User: The target is glycine cleavage system protein H from Bdellovibrionales: MDDVITYMGYEWILSEEDGVITVGINDDGLDEFAEILSIALPEEDEIVTPDGICGELETDQGPMNLYSPLKGRVIEVNEAVVENPSLVLEDCYGDGWLFKIEADRVEDVERLARASSSDDDDSEEAPDDDQD

The starting design is an 86-residue minibinder: SEEEARRRELEAQGRVLIRLMKVMSKVLRKLIEEGKREEAIRRFLKGNERFQEMLEALKEAGLEEIYEKFREALEEFIEEFEEALQ

The two are predicted to dock like this:
């Protein structure tokens, strides 16, 4: 938990070694719905960026968009949750992980980690936000 | 610009929903095979409504390439569901 970065409020990000991150849905995200009907994950080798969604959970409360927090390449997807979406609800930090990304730039992973550890307020686009 | 960002988001959403249609087709066929025909029809109708709205949004945004891919995927989604109902 201490090593887990939050993204968009509902994704957890785990920094692995060699610039790899794992993405899943955190407890706050799961509080928004009771059932996952279908899951669309990115494909292996797909290039993803933060500029657009890369997947979706279809839930009983509507769609939940999936994002990559950085530019990179999808290196692994959890086929088990596509076959059995309830796994996300049952073990969101473990067997319910969604996909893994190899970052284009390792410093982007470091930037995510720094932003998360210095997160003293809710809406921060930069540490010095009122200076042009 | 904001318009360019919105168009990129729509295009990304279109690609993701094409993948969702493939997953949903498998889920719906399985529901029918398990005898859950009414549930499958309900989910199909809700999904189809959403996909039709997205198709229109892609058309209005002038995103021709993704619009054509989405339209083809949606036709396949509908055909596969109709076949599963036989």
């Amino acid at each position: 938990m201490d090593d887990v970065i939050t993204y968009m409020g509902y994704e957890w990000i785990l920094s692995e070694e060699d610039g790899v991150i794992t993405v899943g849905i955190n407890d706050d995200g799961l509080d928004e719905f009771a059932e996952i009907l279908s899951i669309a994950l990115p494909e292996e080798d797909e290039i993803v960026t933060p500029d657009g969604i890369c997947g979706e959970l279809e839930t009983d409360q509507g769609p939940m968009n999936l994002y990559s927090p950085l530019k990179g390449r999808v290196i692994e997807v959890n086929e088990a949750v596509v076959e059995n979406p309830s796994l996300v609800l049952e073990d969101c930090y473990g067997d319910g992980w969604l996909f893994k990304i190899e970052a284009d730039r390792v410093e982007d992973v470091e930037r995510l980690a720094r932003a998360s550890s210095s997160d003293d307020d809710d809406s921060e686009e930069a540490p010095d936000d009122d200076q042009d | 610009s904001e318009e360019e960002a919105r168009r990129r988001e729509l295009e990304a959403q279109g690609r993701v929903l094409i993948r969702l249609m493939k997953v949903m087709s498998k889920v719906l066929r399985k529901l029918i095979e398990e005898g859950k025909r009414e549930e499958a029809i309900r989910r199909f109708l809700k999904g189809n409504e959403r996909f039709q709205e997205m198709l229109e949004a892609l058309k209005e945004a002038g995103l021709e390439e993704i619009y054509e891919k989405f339209r083809e995927a949606l036709e396949e989604f509908i055909e596969e569901f109709e076949e599963a109902l036989q």

Where do they meet?

Expert: Mostly along the target's strands and neighbouring loops. On binder helix 1, Gln13 touches target Ile53, Val16 lies against target Ile53, Cys54 and Gly55, and Arg19 forms a salt bridge with target Glu46. Binder Leu20 and Val23 meet target Ala40 and Val82, respectively. On helix 2, Arg43 rests against target Leu37, and Arg50 pairs with target Glu56.

All structures and outcomes here are computed, not measured. Each step makes substitutions in the best design so far and is compared with it.

User: Assess whether V16M damages binding to the target.

Expert: It does; predicted binding suffers badly. Binder Val16 sits against target Ile53, Cys54 and Gly55, whereas the methionine variant cannot be placed reliably. The longer side chain may not fit so close to the target's backbone.

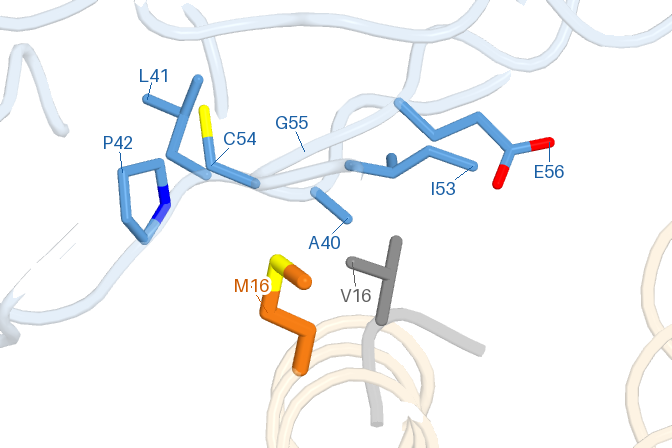
V16M beside target Ile53, Cys54 and Gly55, with the old side chain gray, the new one orange and target residues blue. In every panel, a dashed line is a polar contact in that particular model; the discussion ignores those that don't recur across predictions.

User: Good or bad for binding: L17A?

Expert: Very bad, by prediction. Leu17, on binder helix 1, only grazes target Glu56, yet alanine leaves the binding position uncertain. So slight a contact doesn't explain the loss; perhaps leucine supports the binder's own fold.

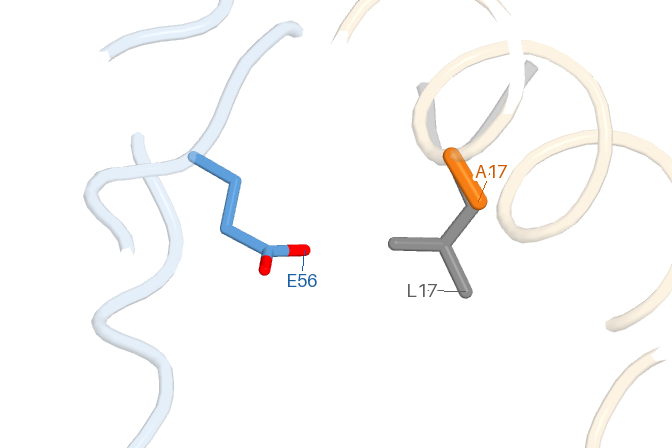
L17A near target Glu56.

User: Does R71K+F81V improve complementarity with the target?

Expert: Predicted binding improves, though not through direct complementarity. Both positions are on binder helix 3, and neither holds a lasting target contact before or after. The contacts don't explain the gain, and neither substitution can be credited alone. Both are carried forward.

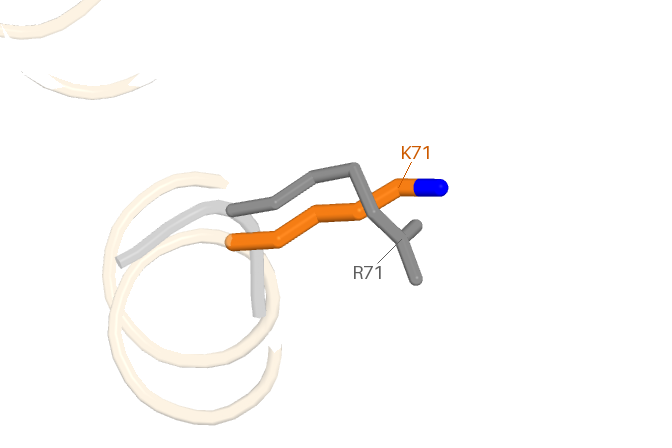
R71K, with no target residue close enough to be drawn.

User: Categorise V23A: affinity-enhancing, affinity-reducing or affinity-neutral.

Expert: Affinity-enhancing, as modelled. Binder Val23 presses against target Val82, while alanine just brushes target Ser38, Ile39 and Val82. Binder Leu20 also gains contact with target Ser38, suggesting that a smaller side chain lets helix 1 settle better. Ala23 is kept.

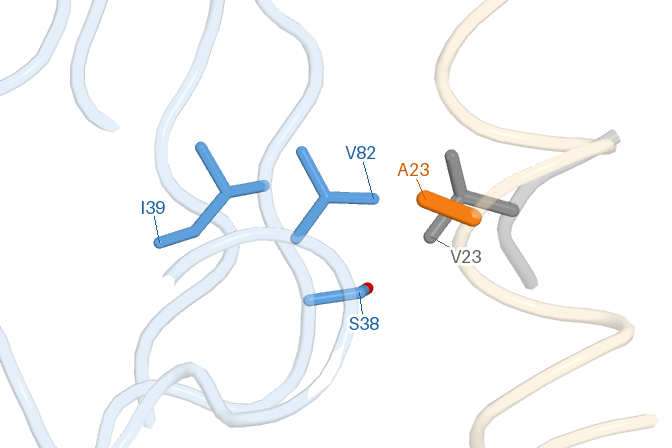
V23A among target Ser38, Ile39 and Val82.

User: Characterise the binding outcome of R50Y.

Expert: Binding is predicted to be severely impaired. Binder Arg50 forms a salt bridge with target Glu56 and lies against target Pro63. Tyrosine touches both and hydrogen-bonds to the glutamate, but a neutral hydroxyl is probably a poor replacement for a positive charge here.

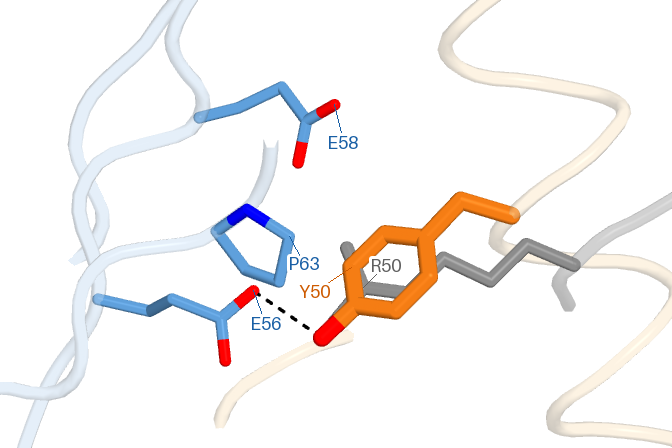
R50Y with target Glu56, Glu58 and Pro63.

User: Which direction does affinity move with R43Q?

Expert: Sharply downward, in the prediction. Binder Arg43 rests against target Leu37 and hydrogen-bonds to its backbone. Glutamine keeps the contact but loses the bond, and a new contact between binder Leu20 and target Glu58 doesn't compensate. Arginine's reach and hydrogen-bonding tip appear to matter.

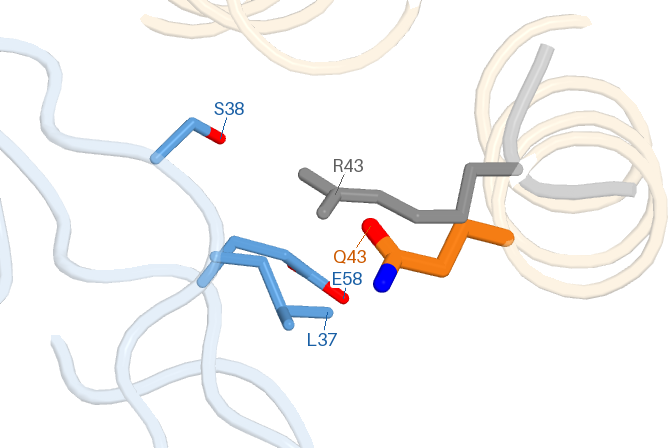
R43Q near target Leu37, Ser38 and Glu58.

User: Assess whether L20R+R43Q damages binding.

Expert: It does; modelled binding suffers heavily, and no dependable complex emerges. Binder Leu20 normally covers target Ser38, Ile39 and Ala40, a largely nonpolar stretch where a charge could be awkward. But R43Q is already very damaging alone, so the effect of L20R is unresolved.

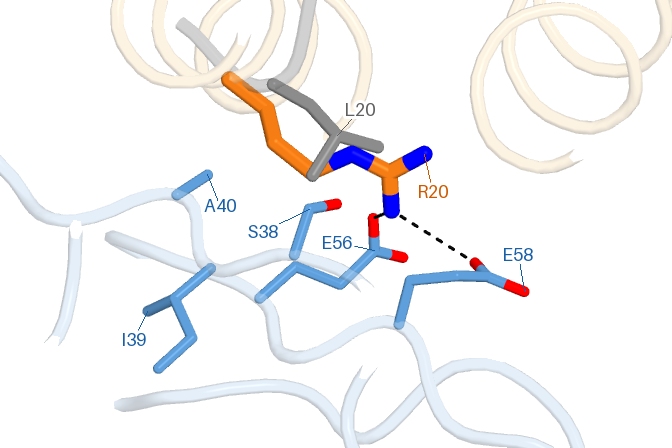
L20R beside target Ser38, Ile39 and Ala40.

User: Good or bad for binding: K30F+R43K?

Expert: Predicted to be very bad. Beforehand, Lys30 on binder helix 1 skims target Glu83, and binder Arg43 bonds to the backbone of target Leu37. Afterwards, the binder has no trustworthy placement. Lysine keeps arginine's charge without its broad hydrogen-bonding group, but the bulky phenylalanine could equally be responsible.

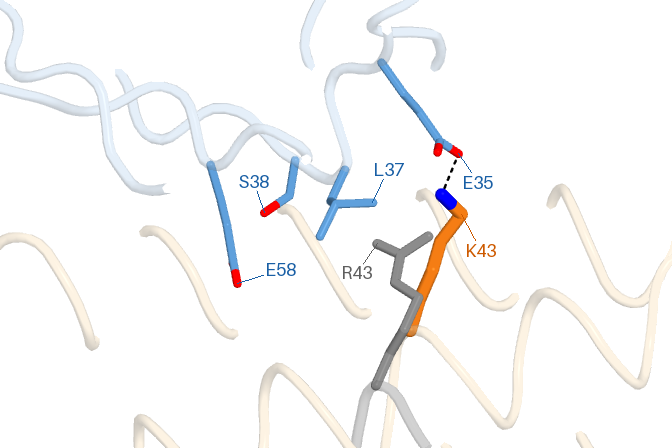
R43K near target Glu35, Leu37, Ser38 and Glu58.

User: Does K26I improve complementarity at the interface?

Expert: Yes, predicted binding improves. Lys26, on binder helix 1, forms a salt bridge with target Glu83; isoleucine lies against that residue instead. An unfavourable approach between binder Glu39 and target Glu35 also disappears. An exposed salt bridge may be worth less than nonpolar contact plus relief of that repulsion. Ile26 is carried forward.

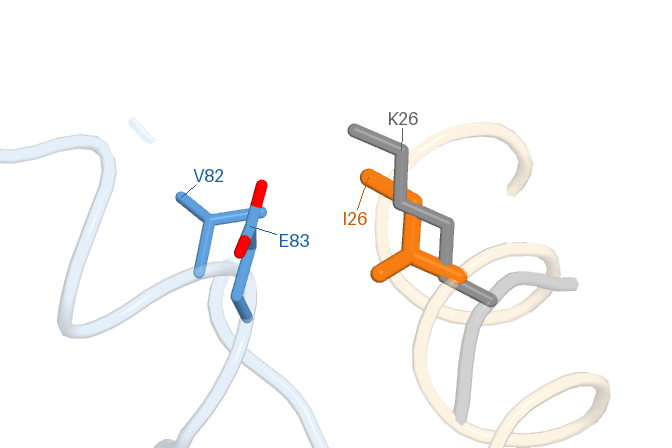
K26I next to target Val82 and Glu83.

User: Categorise the effect of R50I on affinity.

Expert: Strongly affinity-reducing, as computed. The binder loses its salt bridge to target Glu56 and its contact with target Pro63, and isoleucine scarcely reaches target Glu58. Binder Leu20 gains contacts with target Ile39 and Glu58, and binder Met24 gains a backbone hydrogen bond with target Ser38, but these apparently cannot replace the charge pair.

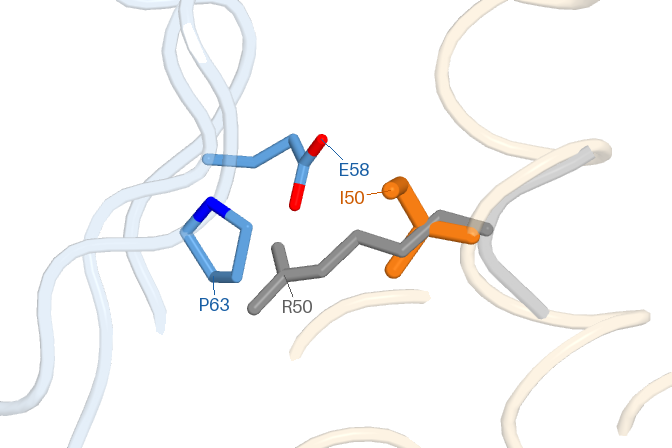
R50I near target Glu58 and Pro63, with the old binder laid onto the new pose.

User: Characterise the binding outcome of R50N.

Expert: Greatly impaired binding is expected. Asparagine gives up arginine's contacts and only brushes target Glu58, so polarity alone seems insufficient. Binder Leu20 and Met24 pick up target Ile39 and Ser38, respectively, but binder Glu39 nears target Glu35 again, and binder Lys30 loses a hydrogen bond to the backbone of target Glu83.

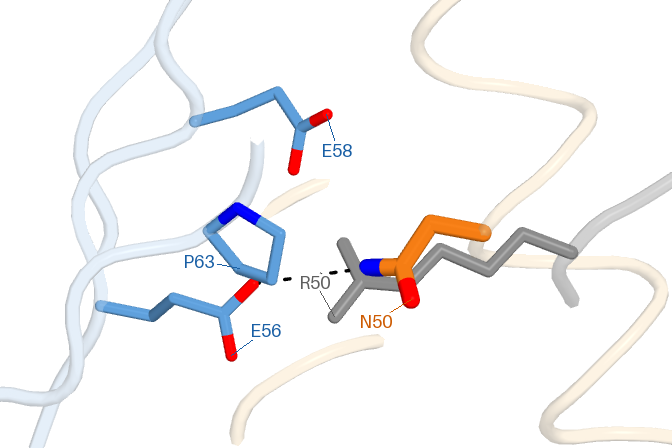
R50N with target Glu56, Glu58 and Pro63.

User: Which way does affinity move with K30L?

Expert: Nowhere much; predicted affinity stays about the same. Binder Lys30 hydrogen-bonds to the backbone of target Glu83, which leucine merely grazes. That bond therefore looks dispensable, but with no gain, Lys30 stays.

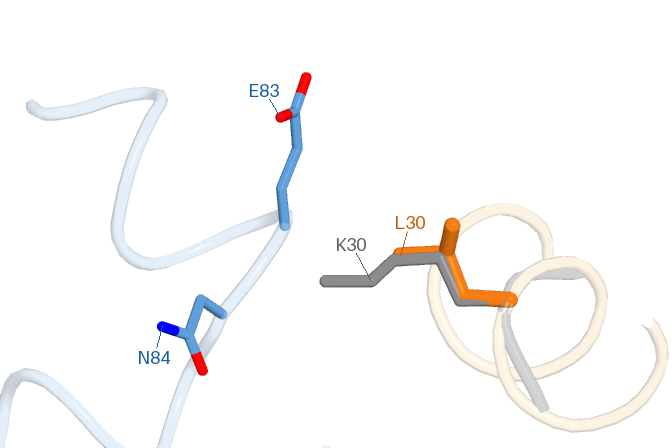
K30L beside target Glu83 and Asn84.

User: Assess whether V16Y damages binding.

Expert: It does; computed binding falls steeply. Tyrosine keeps valine's contacts with target Ile53 and Gly55 but trades target Cys54 for Glu56. Binder Arg19 gains a hydrogen bond to the backbone of target Leu41, while binder Gln13 and Ile26 lose target Ile53 and Glu83, respectively. The large ring seems to displace helix 1.

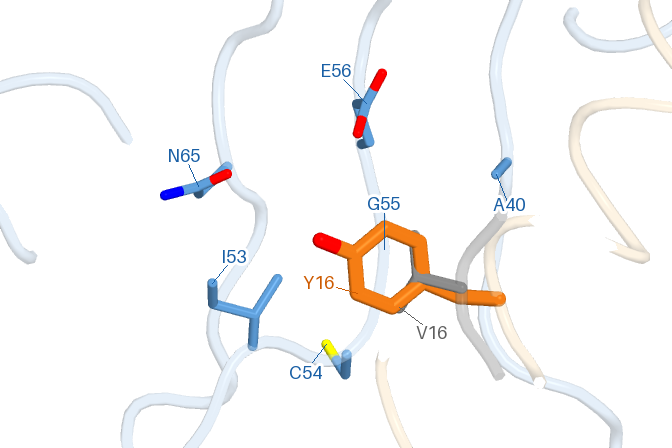
V16Y by target Ile53, Cys54, Gly55 and Glu56.

User: Good or bad for binding: V16D?

Expert: Very bad, the prediction says. Aspartate is close to valine in size and still touches target Ile53 and Gly55, but brings a negative charge beside target Glu56. Binder Leu20 gains contact with that glutamate, while binder Arg19 loses a salt bridge with target Glu43. Charge repulsion is a likely cause.

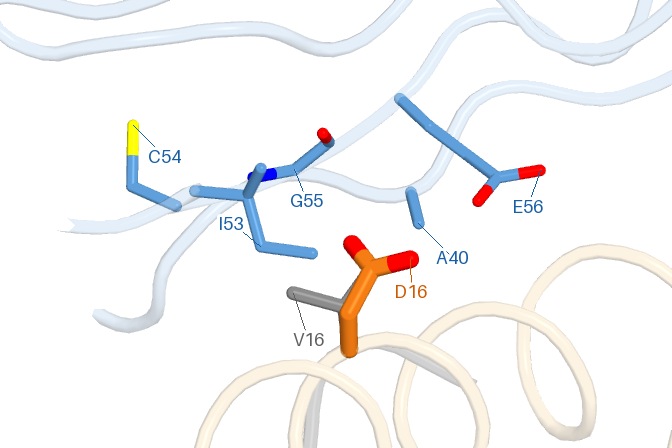
V16D by target Ile53, Cys54, Gly55 and Glu56.

User: Does V16E improve complementarity?

Expert: No, predicted binding worsens greatly. Valine's fit against target Ile53, Cys54 and Gly55 gives way to an uncertain binding position. Glutamate plausibly combines two problems: extra length, and negative charge near target Glu56.

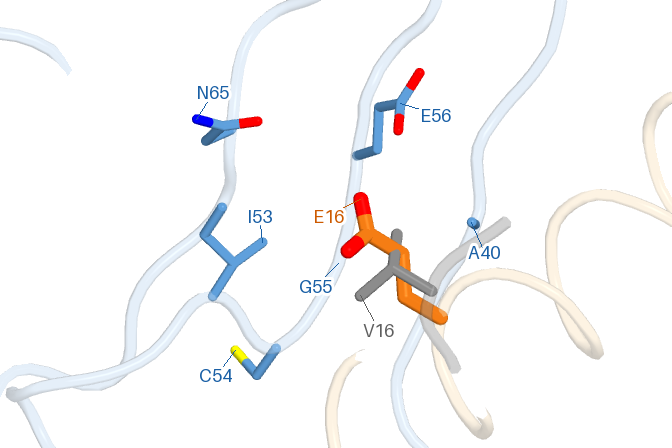
V16E by target Ile53, Cys54, Gly55 and Glu56.

User: Categorise the effect of R50E on affinity.

Expert: Strongly affinity-reducing, as modelled. The binder's salt bridge becomes a negative charge facing target Glu56 and Glu58, and the contacts elsewhere change as they do with R50N. Repulsion probably contributes, though neutral replacements also fare badly, pointing to the missing positive charge as the shared cause.

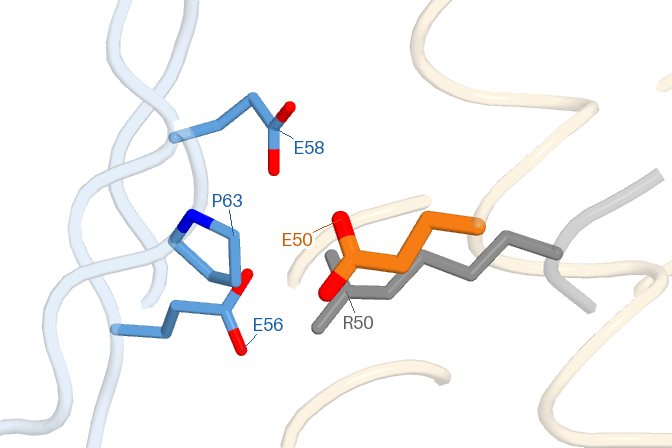
R50E with target Glu56, Glu58 and Pro63.

User: Characterise the binding outcome of A23L.

Expert: Predicted binding is severely impaired. Binder Ala23 lightly touches target Ser38, Ile39 and Val82; with leucine, no convincing complex forms. Since alanine also outperforms valine, space here appears tight.

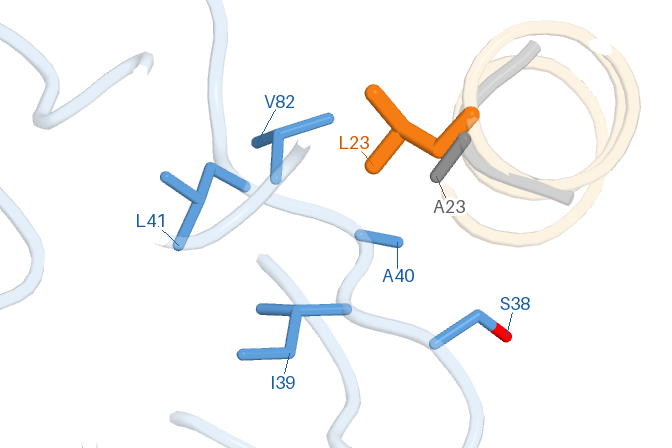
A23L among target Ser38, Ile39 and Val82, with the variant laid onto the earlier design's pose.

User: Which design is best overall?

Expert: The one carrying V23A+K26I+R71K+F81V. It has a confidently modelled interface and is predicted to bind far better than the starting design.

Its sequence is: SEEEARRRELEAQGRVLIRLMKAMSIVLRKLIEEGKREEAIRRFLKGNERFQEMLEALKEAGLEEIYEKFKEALEEFIEEVEEALQ

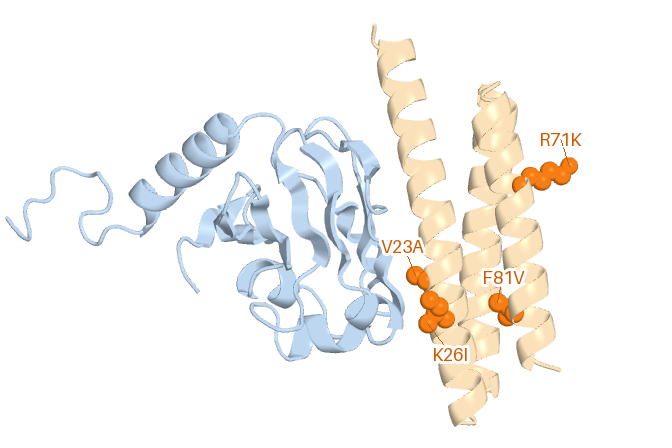
The whole final complex, with the target pale blue, the binder pale orange and side chains that differ from the start as orange spheres.

User: What does this target want from a binder?

Expert: The predictions favour compact nonpolar side chains on helix 1: valine at 16 against target Ile53, Cys54 and Gly55, alanine at 23 near target Val82, and isoleucine at 26 against target Glu83. Binder Leu20 covers target Ser38 and Ala40, though it is never changed alone, and Leu17 is worth keeping despite its slight contact.

Around these, they favour arginines facing the target's acids. In the final model, binder Arg50 pairs with target Glu56, and binder Arg43 pairs with target Glu35 while resting against target Leu37. Binder Arg19 bridges target Glu43 and Glu46, though its importance is untested. Binder position 30 accepts lysine or leucine.

The predictions argue against extra bulk at binder positions 16 and 23, negative charge near target Glu56 and Glu58, and giving up the arginine at 43 or 50.